# Refining a minibinder against a GNAT family acetyltransferase

The starting design is a 78-residue minibinder that rests two helices and nearby loops against a GNAT family acetyltransferase from an unclassified Geomicrobium.

Starting design: MRYGVDPSEYGFNNRHFAQRKLERFRRRANKARAAGLDEVPLDEDQLKNLVAIAELYPDHPLVQELAPAVDQAVEALR

Target: MKMTPIHNEDENEVITFLLASTWPFHRSVSSSDEEYRKVFQSFYMNRNNQAFWIENDAEKVGLLVIEDINDDIPFIDMRLAERFRGQGLGKQCLHWATDYIFQLPQKKYRIEGHTKVANIAMRKTFHACGYVKEGYFRDAWENSDGSLEDCLCYAFIRRDWGKDTPTPLPVDELPF

Backbone model:
């Protein structure tokens, strides 16, 4: 598995990739070439983000974006094309991204991933990579049709990096 | 459009992520204030992101708290 930086020259290929799958669990989903060109410029080419092709066996299987890479606490946006889902590729990508972020010259304190509660595959991927389920946000994800869904925050803190067991989340030990 | 920016051009139409992004802008504003700066150090893409979020969620408490930074961004993008 290899992560290859995305550049402006990749615009048509990225848009073709986005249009070729459905994305029930991601932001900024469209069926429009024009809308995806705006997303490519505002999100994938945003100078505060770093975007990669996820490659497996010389095939582009997904997109990885490290959002707010210049912040102390970047976000991860990761997606796999439908035919590559459920094969453990998400775990390999997330493991690589975690190491990549913590090896950056600017010290990062934690990494966050925010996903819909219904996104079982991504929740399993976070869990398998040692991310801790730190937040549950009721009605926090507004879909394009106006409907509301619950959102989860998974996080990995620098203190746990290179360790076998995450630092416990003491939420049940607090009186309120 | 309240701030003269069409937010559809920036693709920020998810309130949860907009909330998380506003928290980052607040942290940067707090650091700037602690450093004695009159303005928040933001690059062009950060200015666009902030304005797009403020157009989508003008009544959000953090947008209101960050009004000086929003005003800075609107002026810088004109």
């Amino acid at each position: 598995m290899k992560m290859t930086p995305i550049h402006n020259e990749d615009e048509n290929e990225v848009i073709t990739f986005l249009l070729a799958s459905t994305w029930p669990f991601h932001r900024s989903v469209s069926s429009s070439d024009e809308e995806y060109r705006k997303v490519f410029q505002s999100f994938y080419m945003n100078r505060n983000n770093q975007a990669f092709w996820i490659e497996n066996d010389a095939e582009k299987v997904g997109l990885l974006v490290i959002e707010d890479i210049n912040d102390d606490i970047p976000f991860i946006d990761m997606r796999l094309a439908e035919r590559f889902r459920g094969q453990g590729l998400g775990k390999q990508c997330l493991h690589w991204a975690t190491d990549y972020i913590f090896q950056l010259p600017q010290k990062k304190y934690r990494i966050e991933g925010h996903t819909k509660v219904a996104n079982i595959a991504m929740r399993k991927t976070f869990h398998a990579c040692g991310y801790v389920k730190e937040g549950y946000f009721r009605d926090a994800w507004e879909n394009s049709d106006g409907s509301l869904e619950d959102c989860l925050c998974y996080a990995f803190i620098r203190r746990d990096w290179g360790k076998d067991t995450p630092t416990p989340l003491p939420v049940d030990e607090l009186p309120f | 459009m309240r701030y003269g920016v069409d937010p559809s051009e920036y693709g920020f139409n998810n309130r949860h992520f907009a909330q998380r992004k506003l928290e980052r802008f607040r942290r940067r504003a707090n650091k700037a204030r602690a450093a004695g700066l009159d303005e928040v150090p933001l690059d062009e893409d950060q200015l666009k992101n902030l304005v797009a979020i403020a157009e989508l969620y003008p009544d959000h408490p953090l947008v209101q708290e960050l009004a000086p930074a929003v005003d800075q961004a609107v002026e810088a993008l004109r």

On binder helix 1, His16, Phe17 and Arg20 gather around target His114 and its aromatic neighbors, while Lys21, Arg24, Arg27 and Lys31 face the target's acidic Glu67, Asp68, Asp71 and Asp72. The start of helix 2 meets the target loop from Asn46 to Asn48. All structures here are computed, so every effect on binding is a prediction rather than a measurement. Substitutions always refer to the binder.

## Round 1: p.Phe17Val

Predicted binding for the p.Phe17Val variant shows a large loss relative to the running best, here the starting design. The phenylalanine on helix 1 lies against target Arg27, His114 and Trp141. With valine, the binder cannot be placed reliably, perhaps because a short, branched side chain cannot span this surface.

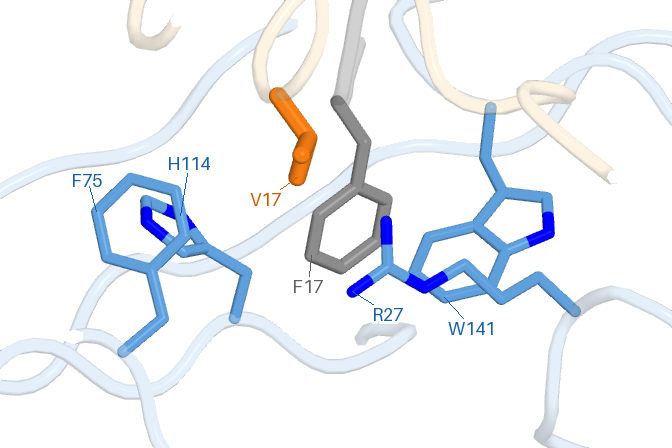
The p.Phe17Val site, with the old side chain gray, the new one orange, and target Arg27, Phe75, His114 and Trp141 blue. In every panel, a dashed line is a polar contact in that particular model; only those that persist from model to model count as bonds in the text.

## Round 2: p.Arg24Phe

Once p.Arg24Phe is made, the binder is expected to grip more loosely than the running best. The arginine forms salt bridges with target Asp68 and Asp71, hydrogen-bonds to the Ile73 backbone and touches Phe75. Phenylalanine, lacking both charge and side-chain donors, merely leans on Asp71.

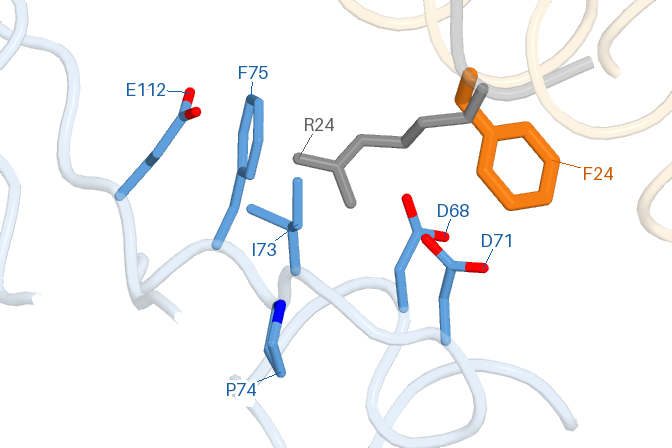
The p.Arg24Phe site with target Asp68, Asp71, Ile73 and Phe75.

## Round 3: p.Arg27Glu

The predicted change in binding for p.Arg27Glu is a decrease. Reversing this helix 1 charge removes a salt bridge to target Asp71. Binder His16 and Phe17 also shed contacts, and new hydrogen bonds from binder Gly11 and Asn13 apparently do not compensate.

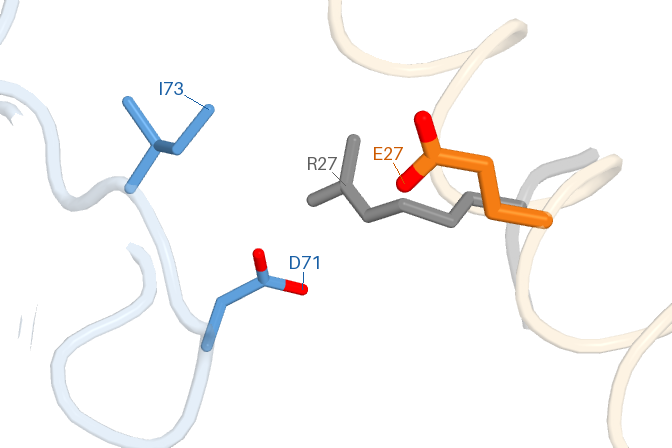
The p.Arg27Glu site with target Asp71 and Ile73.

## Round 4: p.Asn49Glu

For p.Asn49Glu, modeled binding shows a gain, and the variant becomes the running best. Both side chains hydrogen-bond from helix 2 to target Asn46. The glutamate also sits near target Asp68, where like charges should repel, so the contacts do not explain the gain.

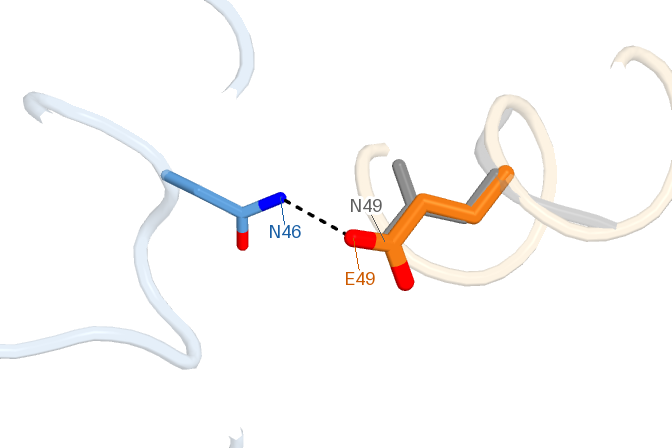
The p.Asn49Glu site with target Asn46.

## Round 5: p.Asp43Ser

With p.Asp43Ser, the predicted grip is looser than that of the running best. Serine keeps this loop position's hydrogen bond to target Asn48 but loses touch with Arg47. Binder Asp45 also loses its salt bridge to that arginine, suggesting that Asp43 helps hold the pair together.

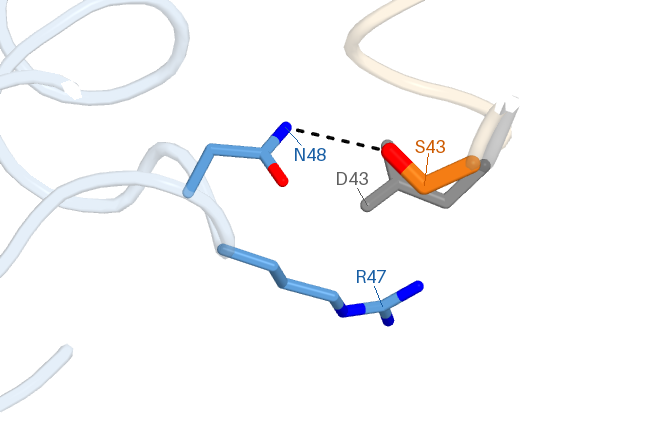
The p.Asp43Ser site with target Arg47 and Asn48.

## Round 6: p.Phe17Gln

The computed effect of p.Phe17Gln is a decrease in binding. Glutamine still touches target Phe75 and His114 and adds a hydrogen bond to Glu67, but gives up Arg27 and Trp141. Next door, binder His16 loses its hydrogen bonds to target His114 and Ala140.

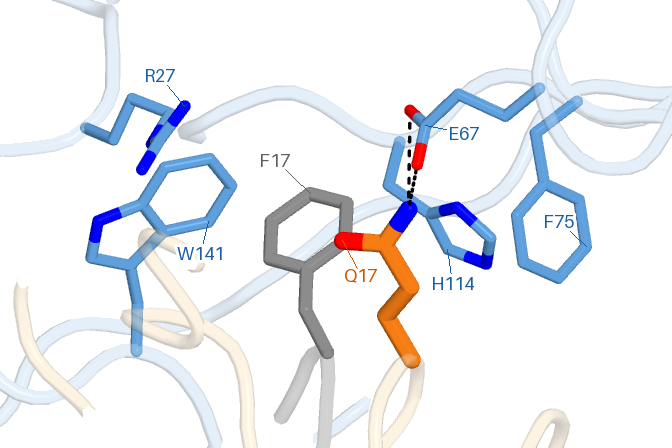
The p.Phe17Gln site with target Arg27, Glu67, Phe75, His114 and Trp141.

## Round 7: p.Lys31Arg

Predicted binding for p.Lys31Arg is on a par with the running best, which is retained. Either side chain forms a salt bridge from helix 1 to target Asp72, as their shared positive charge would suggest.

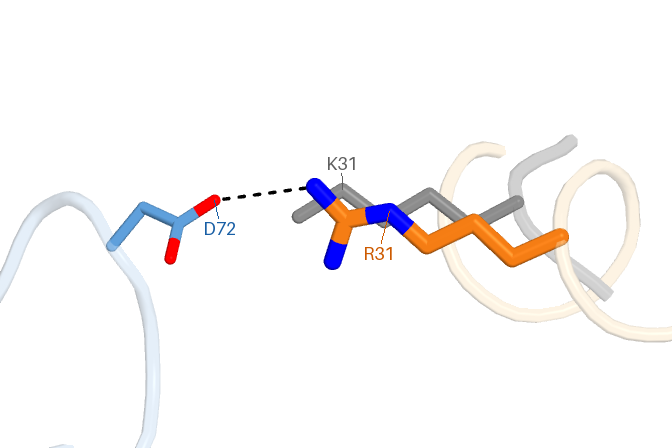
The p.Lys31Arg site with target Asp72.

## Round 8: p.Phe17Lys and p.Lys31Leu

Once p.Phe17Lys and p.Lys31Leu are made, the binder is expected to grip about as tightly as the running best, and neither is kept. Lys17 lies along target Phe75 and His114 and forms a salt bridge with Glu67, which may offset losing the ring's contacts with Arg27 and Trp141. Leu31 abandons the bridge to target Asp72. The two effects cannot be separated.

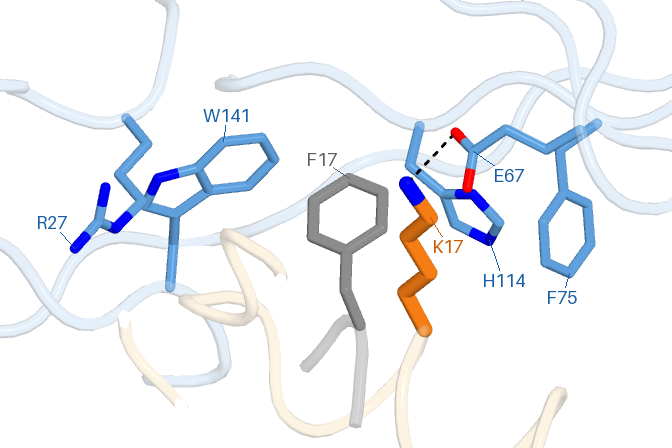
The p.Phe17Lys site with target Arg27, Glu67, Phe75, His114 and Trp141.

## Round 9: p.Arg24Trp

For p.Arg24Trp, predicted binding decreases. Tryptophan hydrogen-bonds to target Asp71 but forfeits arginine's salt bridges and its bond to the target Ile73 backbone. As with phenylalanine, a neutral ring seems a poor match for this acidic loop.

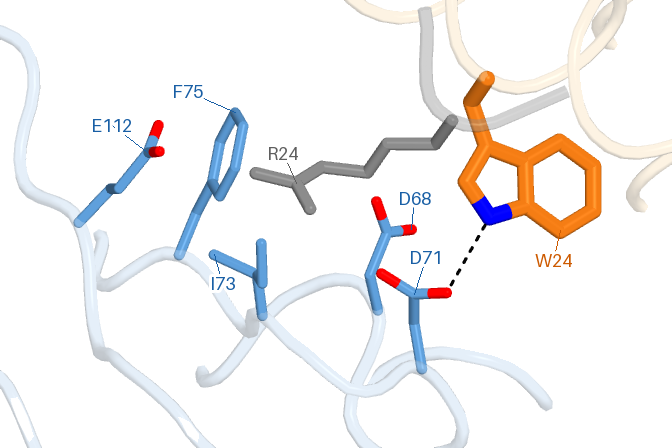
The p.Arg24Trp site with target Asp68, Asp71, Ile73 and Phe75.

## Round 10: p.Phe12Met and p.Lys21Pro

Modeled binding for p.Phe12Met with p.Lys21Pro shows a large loss relative to the running best. Beforehand, binder Phe12 only grazes target Arg27, while Lys21 pairs with target Glu67 and Asp68. Afterward, no dependable arrangement of the complex emerges. Proline removes the charge and may distort helix 1, although neither substitution is tested alone.

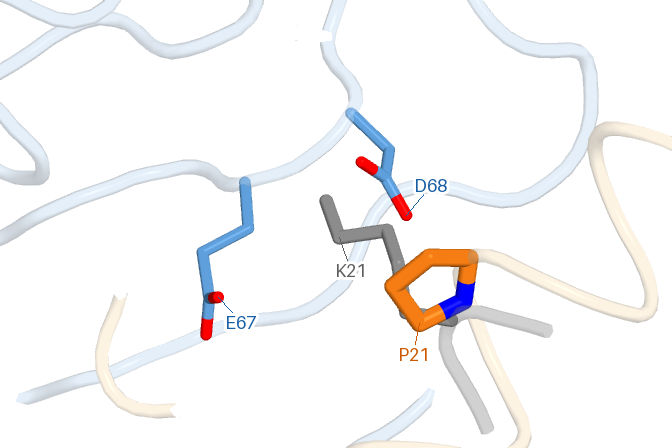
The p.Lys21Pro site with target Glu67 and Asp68.

## Round 11: p.Asp45Glu

With p.Asp45Glu, the binder is predicted to hold more loosely than the running best. The aspartate on helix 2 touches target Asn46 and engages Arg47 through both a salt bridge and a bond to its backbone. Glutamate keeps only the Asn46 contact, so its extra methylene probably misplaces the charge.

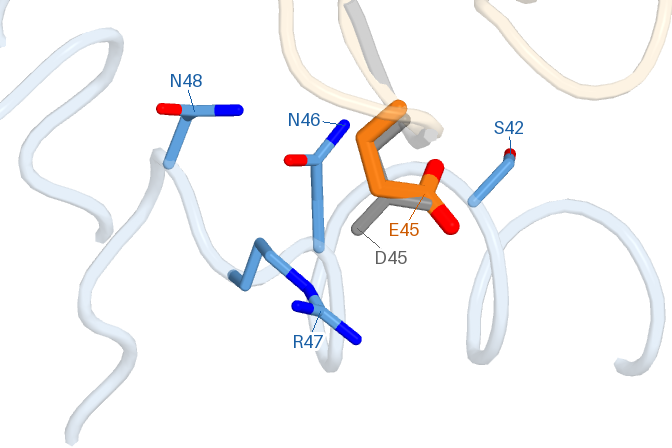
The p.Asp45Glu site with target Ser42, Asn46, Arg47 and Asn48.

## Round 12: p.Arg24Lys

The predicted change in binding for p.Arg24Lys is an increase, and the substitution is carried forward. Lysine preserves the salt bridge to target Asp68, the bond to the Ile73 backbone and the Phe75 contact, while touching Asp71 without a salt bridge. This fits a preference for a flexible cation, though the contacts do not show why lysine surpasses arginine.

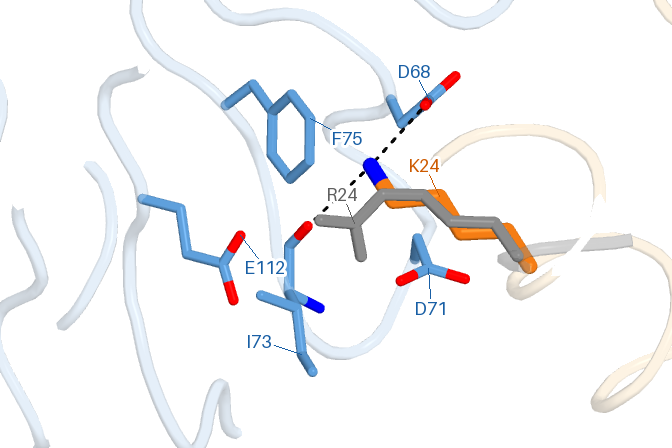
The p.Arg24Lys site with target Asp68, Asp71, Ile73 and Phe75.

## Round 13: p.Gln19Ile

Computed binding for p.Gln19Ile shows a loss relative to the running best. Neither residue consistently touches the target, so direct contacts offer no explanation. The beta-branched isoleucine may be less comfortable in helix 1.

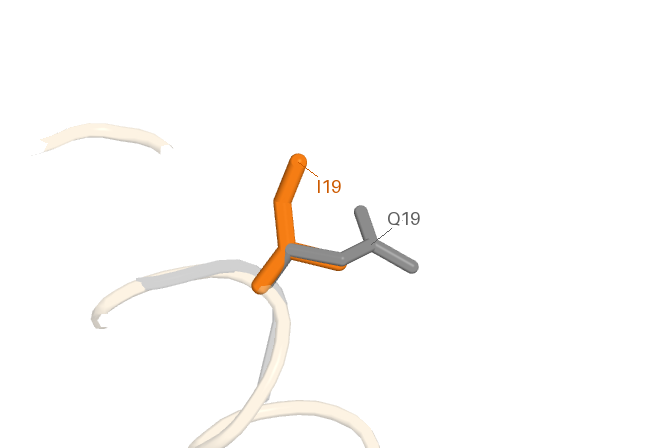
The p.Gln19Ile site, with no target residue close enough to draw.

## Round 14: p.Asn13Leu and p.Glu55Met

Once p.Asn13Leu and p.Glu55Met are made, the binder is expected to grip more tightly, and both join the running best. Loop residue Asn13 only brushes target Glu142, and Leu13 makes no lasting contact, nor does either residue at position 55 on helix 2. However, binder Phe12 now nestles against target Val39, Ser42 and Phe43. Burying that ring may underlie the gain, but neither substitution can be credited alone.

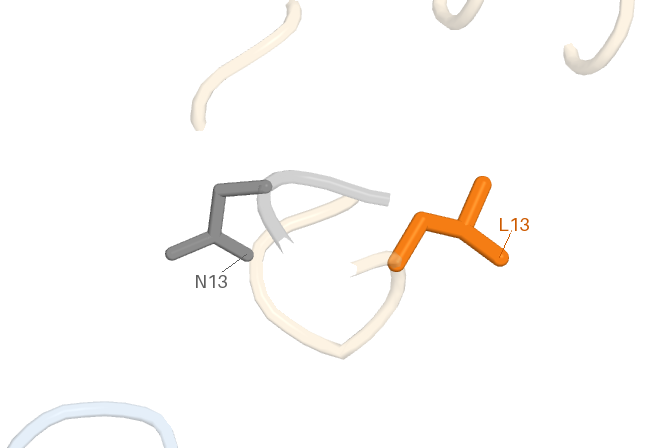
The p.Asn13Leu site, with the old binder laid onto the new pose and no target residue close enough to draw.

## Round 15: p.Phe12Asp

The modeled effect of p.Phe12Asp is a decrease in binding. Aspartate keeps contact with target Phe43 and gains a backbone hydrogen bond to target Arg27, but loses Val39 and Ser42 and approaches the negative Glu67. Lost nonpolar contact and charge repulsion probably both contribute.

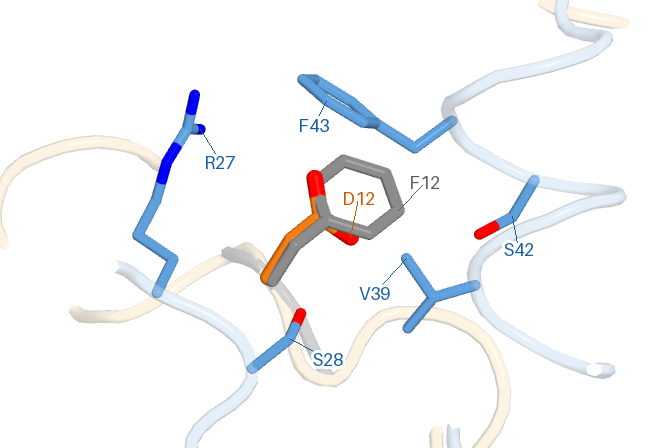
The p.Phe12Asp site with target Arg27, Val39, Ser42 and Phe43.

## Round 16: p.Phe17Leu and p.Arg27Gln

Predicted binding for p.Phe17Leu with p.Arg27Gln falls below that of the running best. Leucine reaches target Arg27 and His114 but no longer Phe75 or Trp141. Binder Gln27 loses the salt bridge to target Asp71 and just skims Ile73. Either change could be responsible.

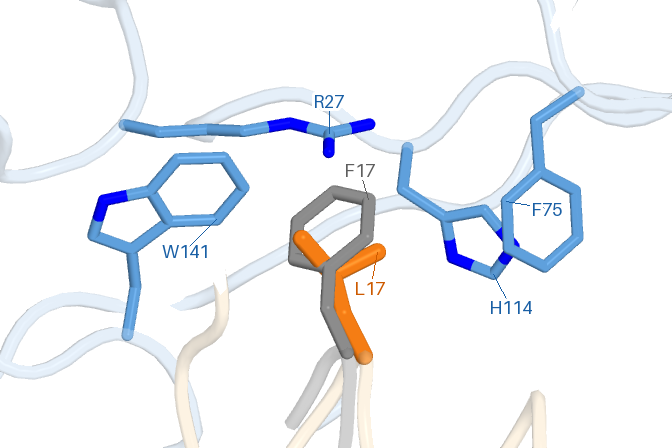
The p.Phe17Leu site with target Arg27, Phe75, His114 and Trp141.

## Round 17: p.Glu9Lys

With p.Glu9Lys, the expected grip roughly matches that of the running best, which stays unchanged. Both loop residues touch target Lys38 and hydrogen-bond through their backbone to target Ser42, which may explain why reversing the charge matters little.

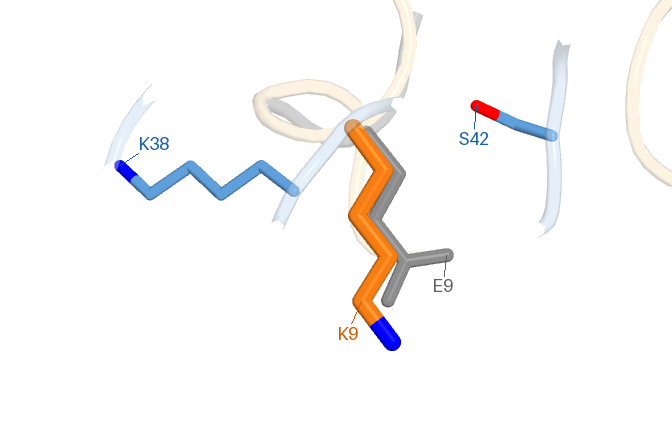
The p.Glu9Lys site with target Lys38 and Ser42.

## The resulting design

The best design overall comes from round 14 and carries p.Asn13Leu, p.Arg24Lys, p.Asn49Glu and p.Glu55Met. It is predicted to bind far better than the start, with a confidently modeled interface.

Final design: MRYGVDPSEYGFLNRHFAQRKLEKFRRRANKARAAGLDEVPLDEDQLKELVAIAMLYPDHPLVQELAPAVDQAVEALR

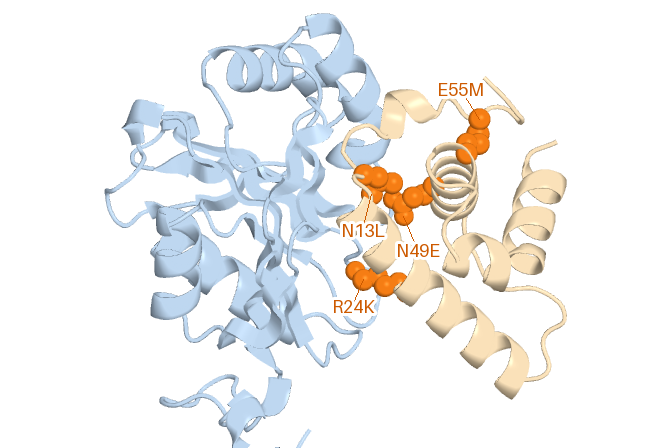
The whole final complex, with the target pale blue, the binder pale orange and side chains that differ from the start as orange spheres.

## What this target wants from a binder

Opposite the target's acidic stretch from Glu67 to Asp72, the predictions favor flexible positive side chains: binder Lys21, Arg27 and especially Lys24. Position 31 accepts lysine or arginine.

Around target His114, binder His16, Phe17 and Arg20 carry the interface, though only position 17 is varied. Nothing tried there surpasses phenylalanine, and lysine matches it in a double substitution. Binder Phe12 supplies another nonpolar contact, against target Val39 and Phe43.

At target Arg47, the predictions favor short acidic side chains, binder Asp43 and Asp45, with Gln46 bonding to target Asn48. They also favor binder Glu49 and the pairing of Leu13 with Met55, for reasons their own contacts leave unclear.

In the binder, the predictions argue against aromatic rings at 24, negative charge at 12 or 27, valine or glutamine at 17, isoleucine at 19, serine at 43, glutamate at 45 and, probably, proline within helix 1.